# A minibinder against a Streptomyces STAS domain

The surface this minibinder covers is a mostly helical patch on a STAS domain-containing protein from Streptomyces. It combines one exposed helix with a neighbouring helix end and loop, and mixes hydrophobic, polar and charged side chains.

Target sequence: MSVEAEVTVTVVDDVRIVRVAGDYDAEGAETLAHALALPAETGTSGTVVDLAKVTFADSSFLHTLLAAQYRHQTSGIPLVLAEVTPVLQRLLELTDVARAFTVAQTVPTATETVHARKSSTRRQ

Starting binder, 64 residues: SFLDYSPEEIVEMMKERMKGMSADEKFEYLAKMLGILEAAMGKEKWSEFFKFYVRNFREIMESQ

The predicted pose of the binder on its target:
């Protein structure tokens, strides 16, 4: 039985923490894309995507992450992946998606990375 | 058929069809097109194409 995609957003120290859980199909990917959409105004230092609870991912999920990264980069807002499991890491590497992202081991480290990148530059 | 085209040729066809689209429209079109291509290609051809697509994603989004 697949677990339906669940996405929660919290804000910690002006960083959006987007927690992603479950299995992703096209509907789940749309839910994630909406959660990763940037606000109309700058209101956060950046986004951390917490992937610790992702149980299944496919090309739709990967495309959604790429689209979010592109939108963040063009807006000068950092996006960092956190808590990438060994299975997901291998998928990101096999598909060459890993090269598009900054990855941190933990959510706190990812949050620090967001702050460091925001203060130094908008490019990336 | 798309099966007869290289990844580069497919990407160029997608860029042509996306002329005039906003970024949001491109995201929606690409999501649908990737689903169609994945269904039409075997696993090996899909893997080769998707790697090419990922490597060129920025260029694809910035086309025009």
């Amino acid at each position: 039985m697949s677990v339906e995609a669940e996405v929660t957003v919290t804000v910690v120290d002006d960083v959006r923490i987007v927690r992603v859980a479950g299995d992703y199909d096209a509907e789940g990917a749309e839910t994630l894309a909406h959660a990763l959409a940037l606000p109309a105004e700058t209101g956060t230092s950046g986004t951390v995507v917490d992937l610790a609870k992702v149980t299944f991912a496919d090309s739709s999920f990967l495309h959604t992450l790429l689209a979010a990264q592109y939108r963040h980069q063009t807006s000068g807002i950092p996006l960092v992946l956190a808590e990438v499991t060994p299975v997901l890491q291998r998928l990101l590497e096999l598909t060459d998606v890993a090269r598009a992202f900054t990855v941190a081991q933990t959510v706190p480290t990812a949050t620090e990375t967001v702050h460091a990148r925001k203060s130094s530059t908008r490019r990336q | 058929s798309f099966l007869d085209y290289s990844p580069e040729e497919i990407v160029e066809m997608m860029k042509e069809r996306m002329k005039g689209m906003s970024a949001d429209e491109k995201f929606e079109y690409l999501a649908k097109m990737l689903g169609i291509l994945e269904a039409a290609m075997g696993k090996e051809k899909w893997s080769e194409f998707f790697k090419f697509y990922v490597r060129n994603f920025r260029e694809i989004m910035e086309s025009q």

The target's exposed helix presents S59, L62, H63, L66, A67, Y70, R71 and Q73, with T95, D96 and V97 alongside. The binder meets them with its second helix (D24, F27, L34, E38) and its third (contacts from W46 to E62). All mutations are in the binder. Every structure here, and every verdict on whether binding rises, falls or holds, comes from computation rather than measurement.

## 1. F27Y and E62W

For this binder, F27Y with E62W is predicted to hinder binding severely. In the starting design, F27 on the second helix lies against the target's A67, Y70 and R71, and E62 on the third also leans on Y70. The mutant has no reliable pose, so its contacts are unknown. Extra bulk around Y70 is a plausible problem, but neither mutation can be singled out.

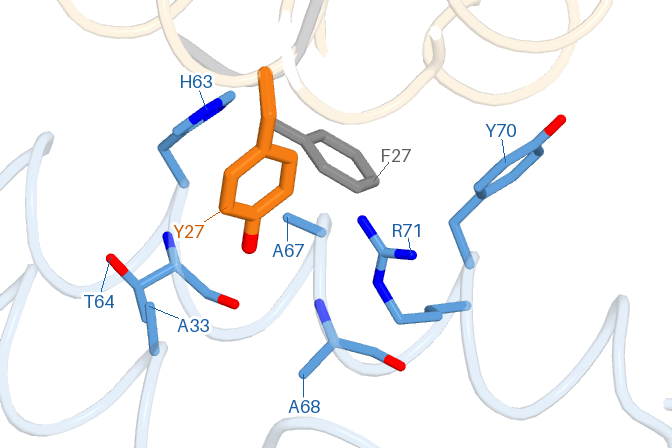
F27Y laid onto the earlier design's pose near H63, A67, Y70 and R71, with the old side chain gray, the new one orange and target residues blue. Dashes in these pictures mark polar contacts in a single prediction; the text goes by what most predictions agree on, which may be fewer bonds.

## 2. F27W and L30S

The F27W, L30S mutant is predicted to be a looser binder than the best design so far, still the starting sequence. Tryptophan enlarges the ring facing the target's A67, Y70 and R71, while serine replaces a leucine that only grazes H63. Again the placement is uncertain. Crowding at 27 or lost hydrophobic support at 30 could be responsible.

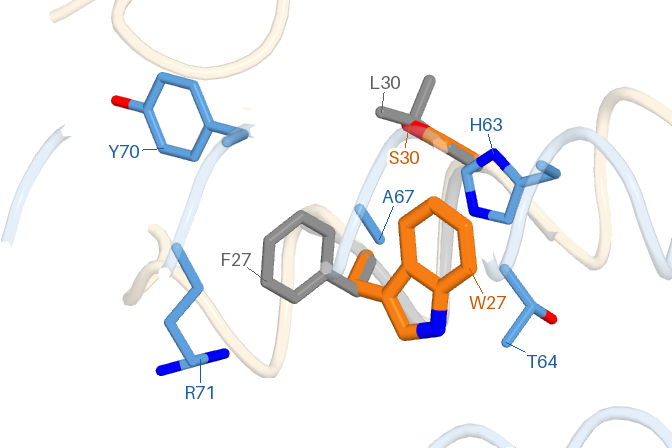
F27W and L30S laid onto the earlier design's pose, near the target's H63, A67, Y70 and R71.

## 3. F27I

Relative to the best design so far, F27I is expected to bind much better. Isoleucine keeps the packing on the target's A67 and R71, gives up Y70, and gains a hydrogen bond from its backbone to H63. Alanine offers only a methyl group to pack against, so a compact partner may let the two helices sit closer than a ring does. F27I is carried forward.

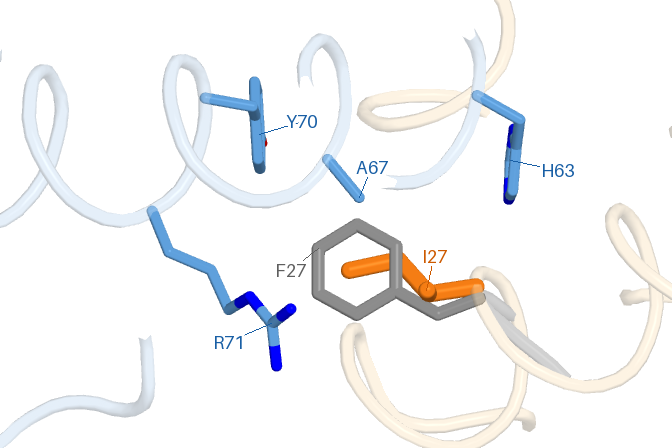
F27I beside the target's H63, A67, Y70 and R71.

## 4. V54L and E59D

For this binder, V54L with E59D is predicted to hinder binding greatly. On the third helix, V54 rests on the target's V97, and leucine reaches T95 as well. Binder position 59 has no stable contact either way. Meanwhile, the binder's F50 loses T95 and F57 loses H63. The longer leucine may prop the helix away, though the mutations are not separated.

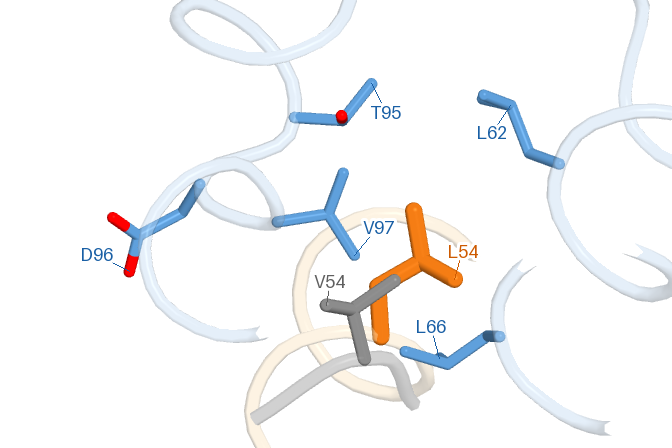
V54L among the target's L62, L66, T95, D96 and V97.

## 5. F50I

The F50I mutant comes out looser than the best design so far in the prediction. F50, on the third helix, spans the target's S59, L62 and T95; isoleucine keeps the last two but misses S59. New packing of binder A31 on H63 and K51 on T95 does not compensate. The same swap was favored at 27, but this site seems to need the ring's reach.

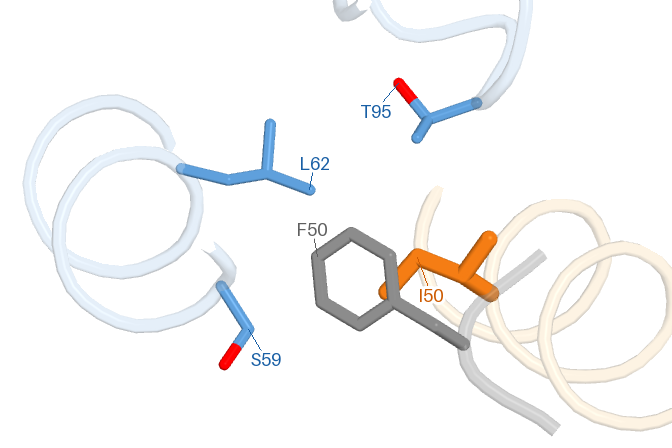
F50I with the target's S59, L62 and T95.

## 6. R58K

Relative to the best design so far, R58K is expected to bind about the same. R58, late in the third helix, packs on the target's Y70 and hydrogen-bonds to Q73, while lysine hardly reaches either. These contacts apparently contribute little, and R58 stays.

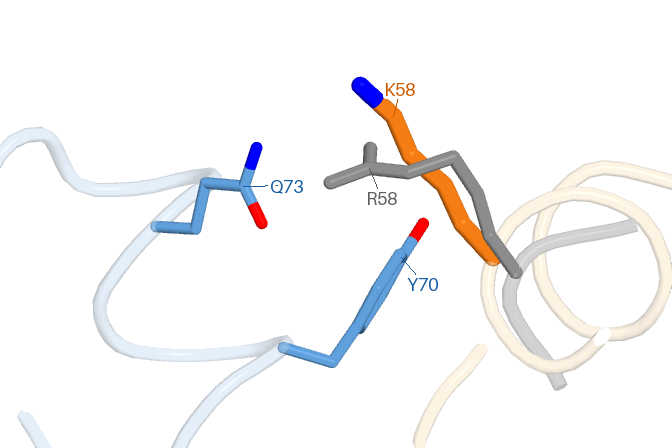
R58K near the target's Y70 and Q73.

## 7. V54I and M61S

For this binder, V54I with M61S is predicted to hinder binding badly. Beforehand, V54 packs on the target's V97, and M61, near the end of the third helix, on Y70. The mutant cannot be placed with confidence. Isoleucine may crowd its site, or serine may leave the tyrosine ring uncovered.

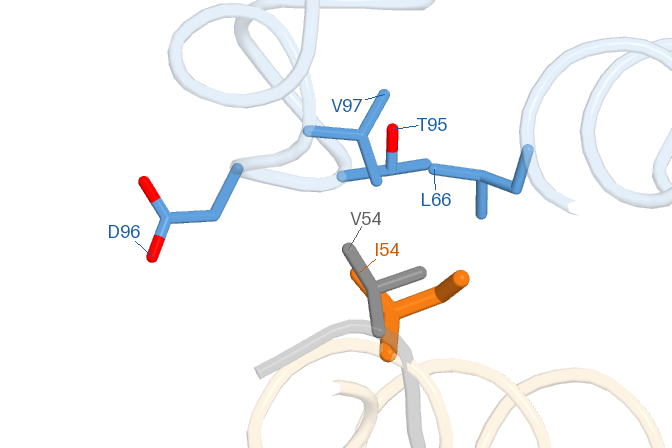
V54I near the target's L66, T95, D96 and V97.

## 8. L30F and F57W

The L30F, F57W mutant is modelled as far looser than the best design so far. Position 30 only brushes the target's H63 with either side chain. F57, central on the third helix, covers H63, L66, A67 and Y70; tryptophan loses H63, although binder A23 picks up Y70. The larger ring may fit this central site poorly, but L30F could also contribute.

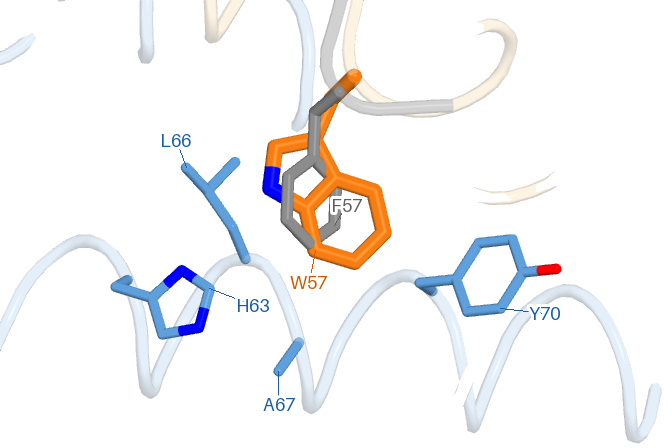
F57W against the target's H63, L66, A67 and Y70.

## 9. A31G and E62D

Relative to the best design so far, A31G with E62D is expected to bind better. A31, on the second helix, scarcely meets the target's H63, whereas glycine's backbone hydrogen-bonds to it, perhaps because removing the methyl makes room. At binder position 62, the shorter aspartate trades packing on Y70 for a hydrogen bond to it. The credit cannot be divided, and both mutations are carried forward with F27I.

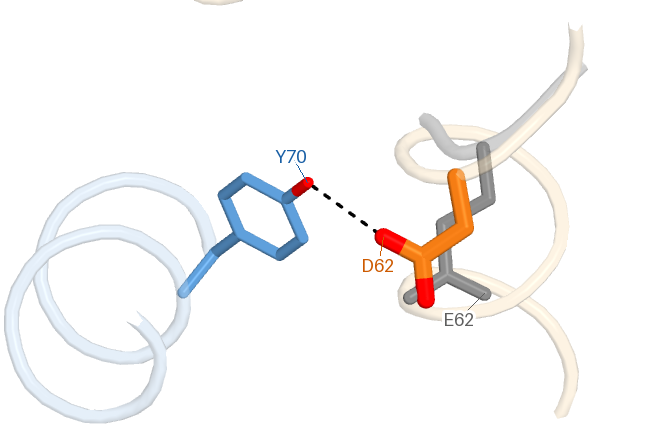
E62D next to the target's Y70.

## 10. F57E and D62Q

For this binder, F57E with D62Q is predicted to hinder binding sharply. The pair replaces the ring lying on the target's H63, L66 and A67 and the aspartate bonded to Y70, and no dependable pose emerges. Burying a carboxylate against leucine and alanine is usually costly, which makes F57E the likelier cause, though that is an inference.

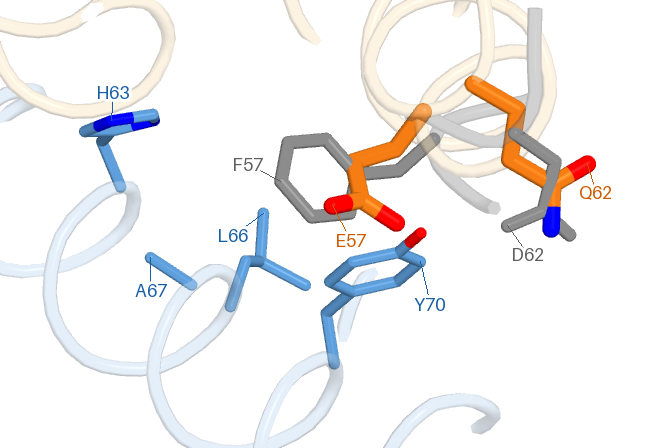
F57E and D62Q near the target's H63, L66, A67 and Y70.

## 11. V54A and R58N

The V54A, R58N mutant is computed to be on par with the best design so far. V54 now touches both L66 and V97 on the target, and alanine keeps only V97. Asparagine preserves arginine's hydrogen bond to Q73. The binder's G31 loses its bond to H63 without an evident net cost, a reason not to give that bond too much weight. Neither mutation is kept.

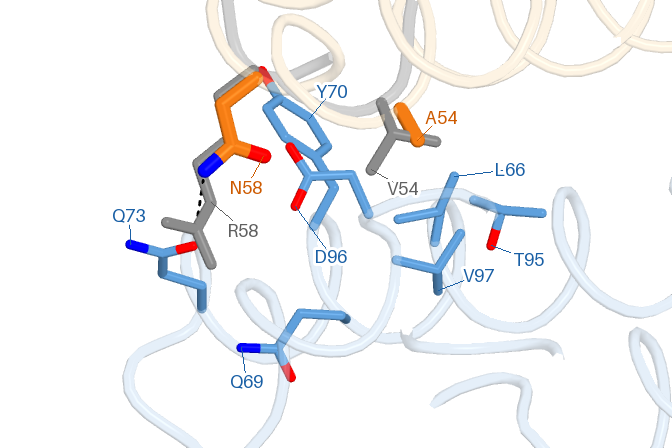
V54A and R58N with the target's L66, Y70, Q73 and V97.

## 12. A23V and V54A

Relative to the best design so far, A23V with V54A is expected to bind about equally well. A23, on the second helix, skims the target's Y70 and R71. Valine packs on Y70, and binder D62 gains packing there too, while A54 again gives up L66. Small gains and losses may cancel, or both sites may tolerate these changes. The design is unchanged.

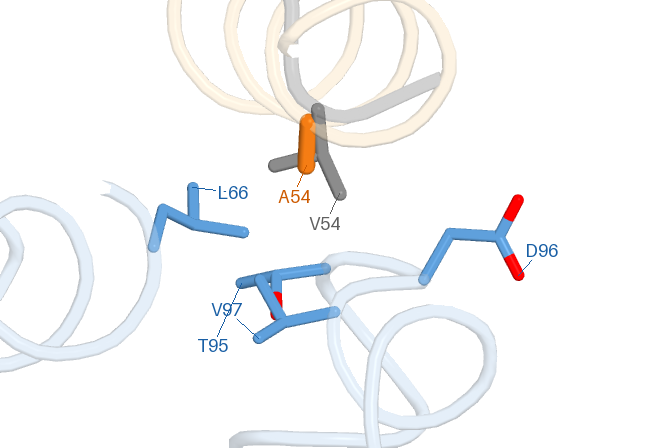
V54A near the target's L66, T95, D96 and V97.

## 13. R58L

For this binder, R58L is predicted to hinder binding. Leucine packs on the target's Y70 but cannot hydrogen-bond to Q73. Lysine also lacked that bond and was tolerated, so its loss alone is a poor explanation. More likely, this position at the rim of the interface prefers a polar side chain.

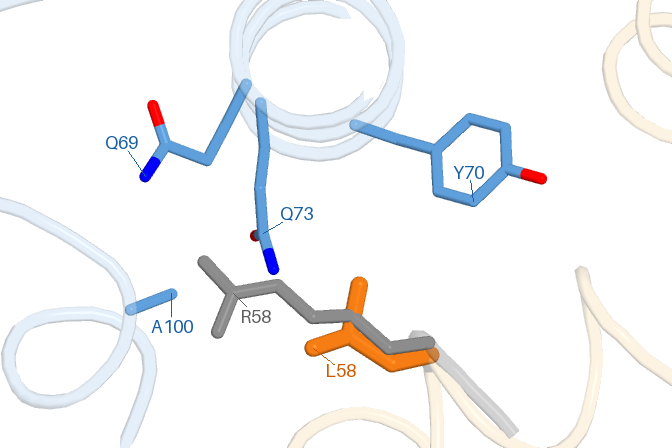
R58L near the target's Q69, Y70 and Q73.

## 14. I27M and V54A

The I27M, V54A mutant is predicted to be much looser than the best design so far. Methionine retains isoleucine's contacts with the target's H63, A67 and R71 and adds Y70. A54 loses L66, and binder G31 loses its bond to H63. Since V54A appeared in two neutral mutants, suspicion falls on methionine, whose longer, flexible chain may seat less well.

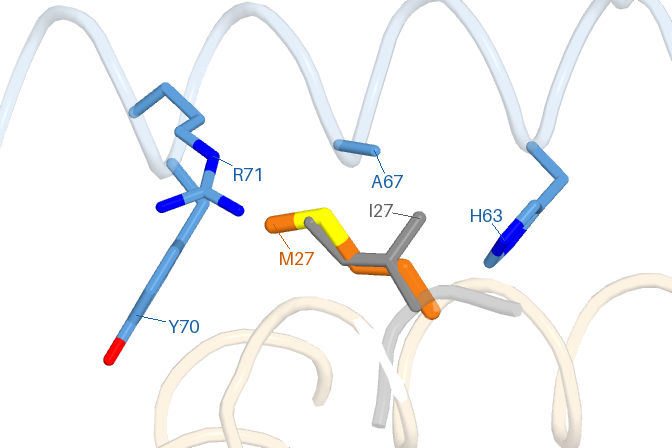
I27M beside the target's H63, A67, Y70 and R71.

## 15. R58N

Relative to the best design so far, R58N alone is expected to bind much the same. This time asparagine makes only marginal contact with the target's Y70 and Q73, and arginine's hydrogen bond is gone. Neither that bond nor the positive charge appears essential. R58 remains.

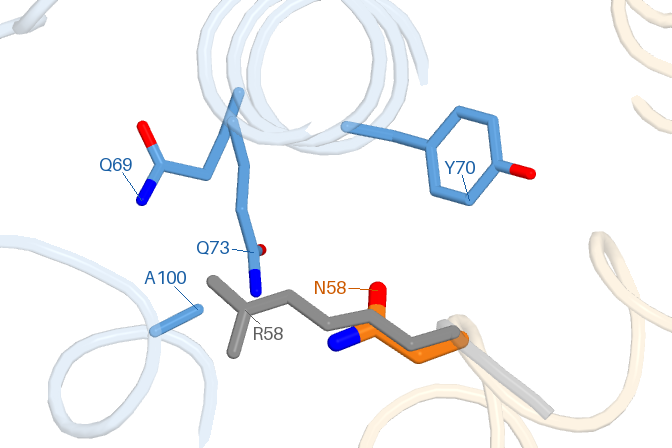
R58N near the target's Q69, Y70 and Q73.

## 16. D24S and I27L

For this binder, D24S with I27L is predicted to hinder binding. On the second helix, D24's salt bridge to the target's R71 becomes a hydrogen bond from uncharged serine. Leucine makes the same contacts as isoleucine, but binder F57 slips off A67. Lost charge pairing, altered branching at 27, or both could explain the decline.

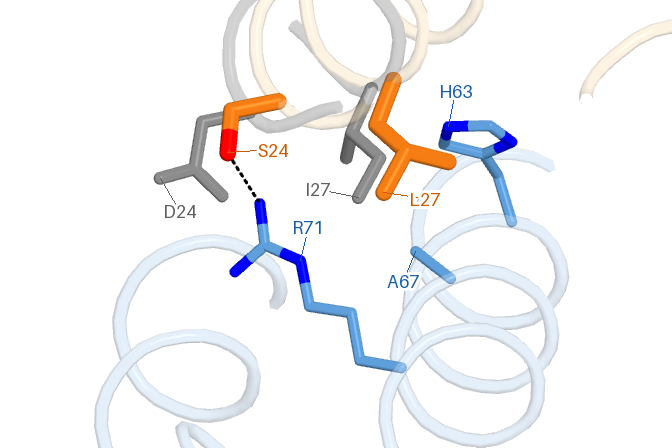
I27L and D24S with the target's H63, A67 and R71.

## 17. A23Y

The A23Y mutant is modelled as far looser than the best design so far. Where alanine hardly touched, tyrosine packs on the target's Y70 and R71 and hydrogen-bonds to the backbone of A67. Binder F50 also picks up S59. These added contacts do not explain the result; perhaps a site that accepts valine takes a ring only with strain.

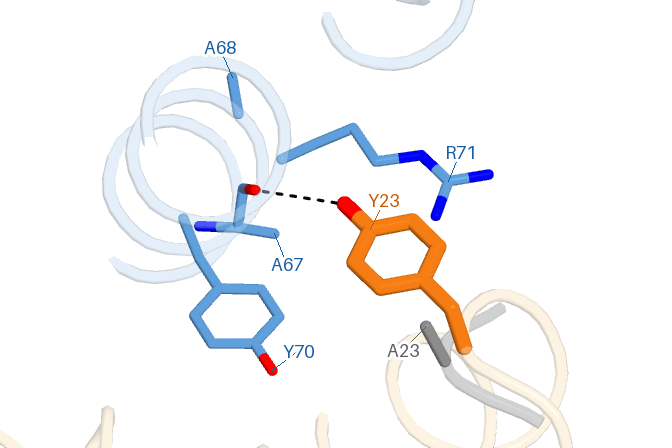
A23Y among the target's A67, A68, Y70 and R71.

## 18. R58H

Relative to the best design so far, R58H is expected to bind about as well. Histidine keeps the hydrogen bond to the target's Q73 and adds packing on Y70 and Q73. It joins lysine and asparagine as a tolerated polar replacement with no clear advantage, so R58 is retained.

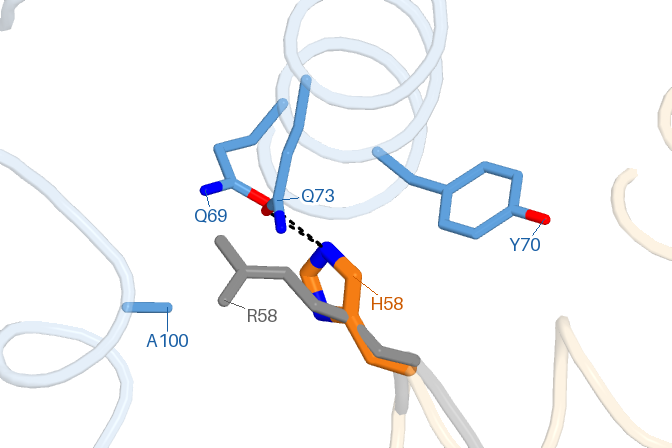
R58H near the target's Q69, Y70 and Q73.

## What this target wants from a binder

The best design overall is mutant 9, carrying F27I, A31G and E62D. It has a confidently modelled interface and is predicted to bind much better than the start.

Final sequence: SFLDYSPEEIVEMMKERMKGMSADEKIEYLGKMLGILEAAMGKEKWSEFFKFYVRNFREIMDSQ

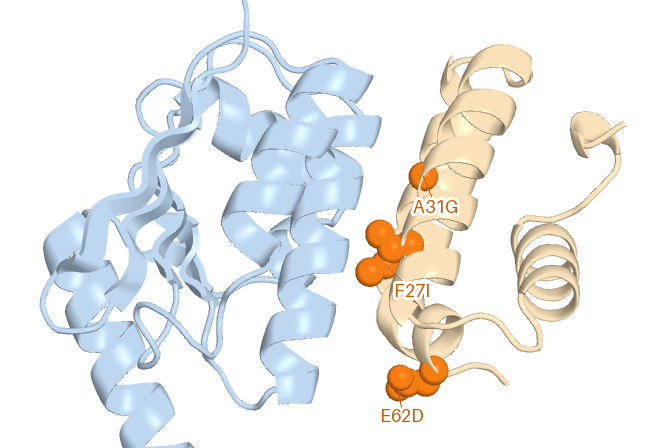
The whole final complex, with the target pale blue, the binder pale orange and side chains that differ from the start as orange spheres.

On the binder's second helix, the predictions favor a compact, branched isoleucine at 27, against the target's A67 and R71, with the backbone close to H63. This is the clearest gain from a single mutation. They also favor glycine at 31 together with aspartate at 62, facing H63 and Y70 respectively, and retaining D24 opposite R71.

On the third helix, they favor phenylalanine at 50, over the target's L62 and T95, and at 57, over H63, L66 and A67. Position 54 suits valine or alanine against V97, M61 covers Y70, and 58 accepts varied polar residues near Q73. The evidence at 24, 54, 57 and 61 comes only from paired mutations. Other contacts were never tested by mutation: binder L34 and Y53 with H63, E38 with S59, K51 with T95 and D96, and R55's salt bridge to D96.

The predictions argue against tyrosine at 23, isoleucine at 50 and leucine at 58. Less directly, they discourage rings or methionine at 27, anything larger than valine at 54, and tryptophan or glutamate at 57. On this surface, they favor a close fit over added bulk, even when the larger side chain touches more of the target.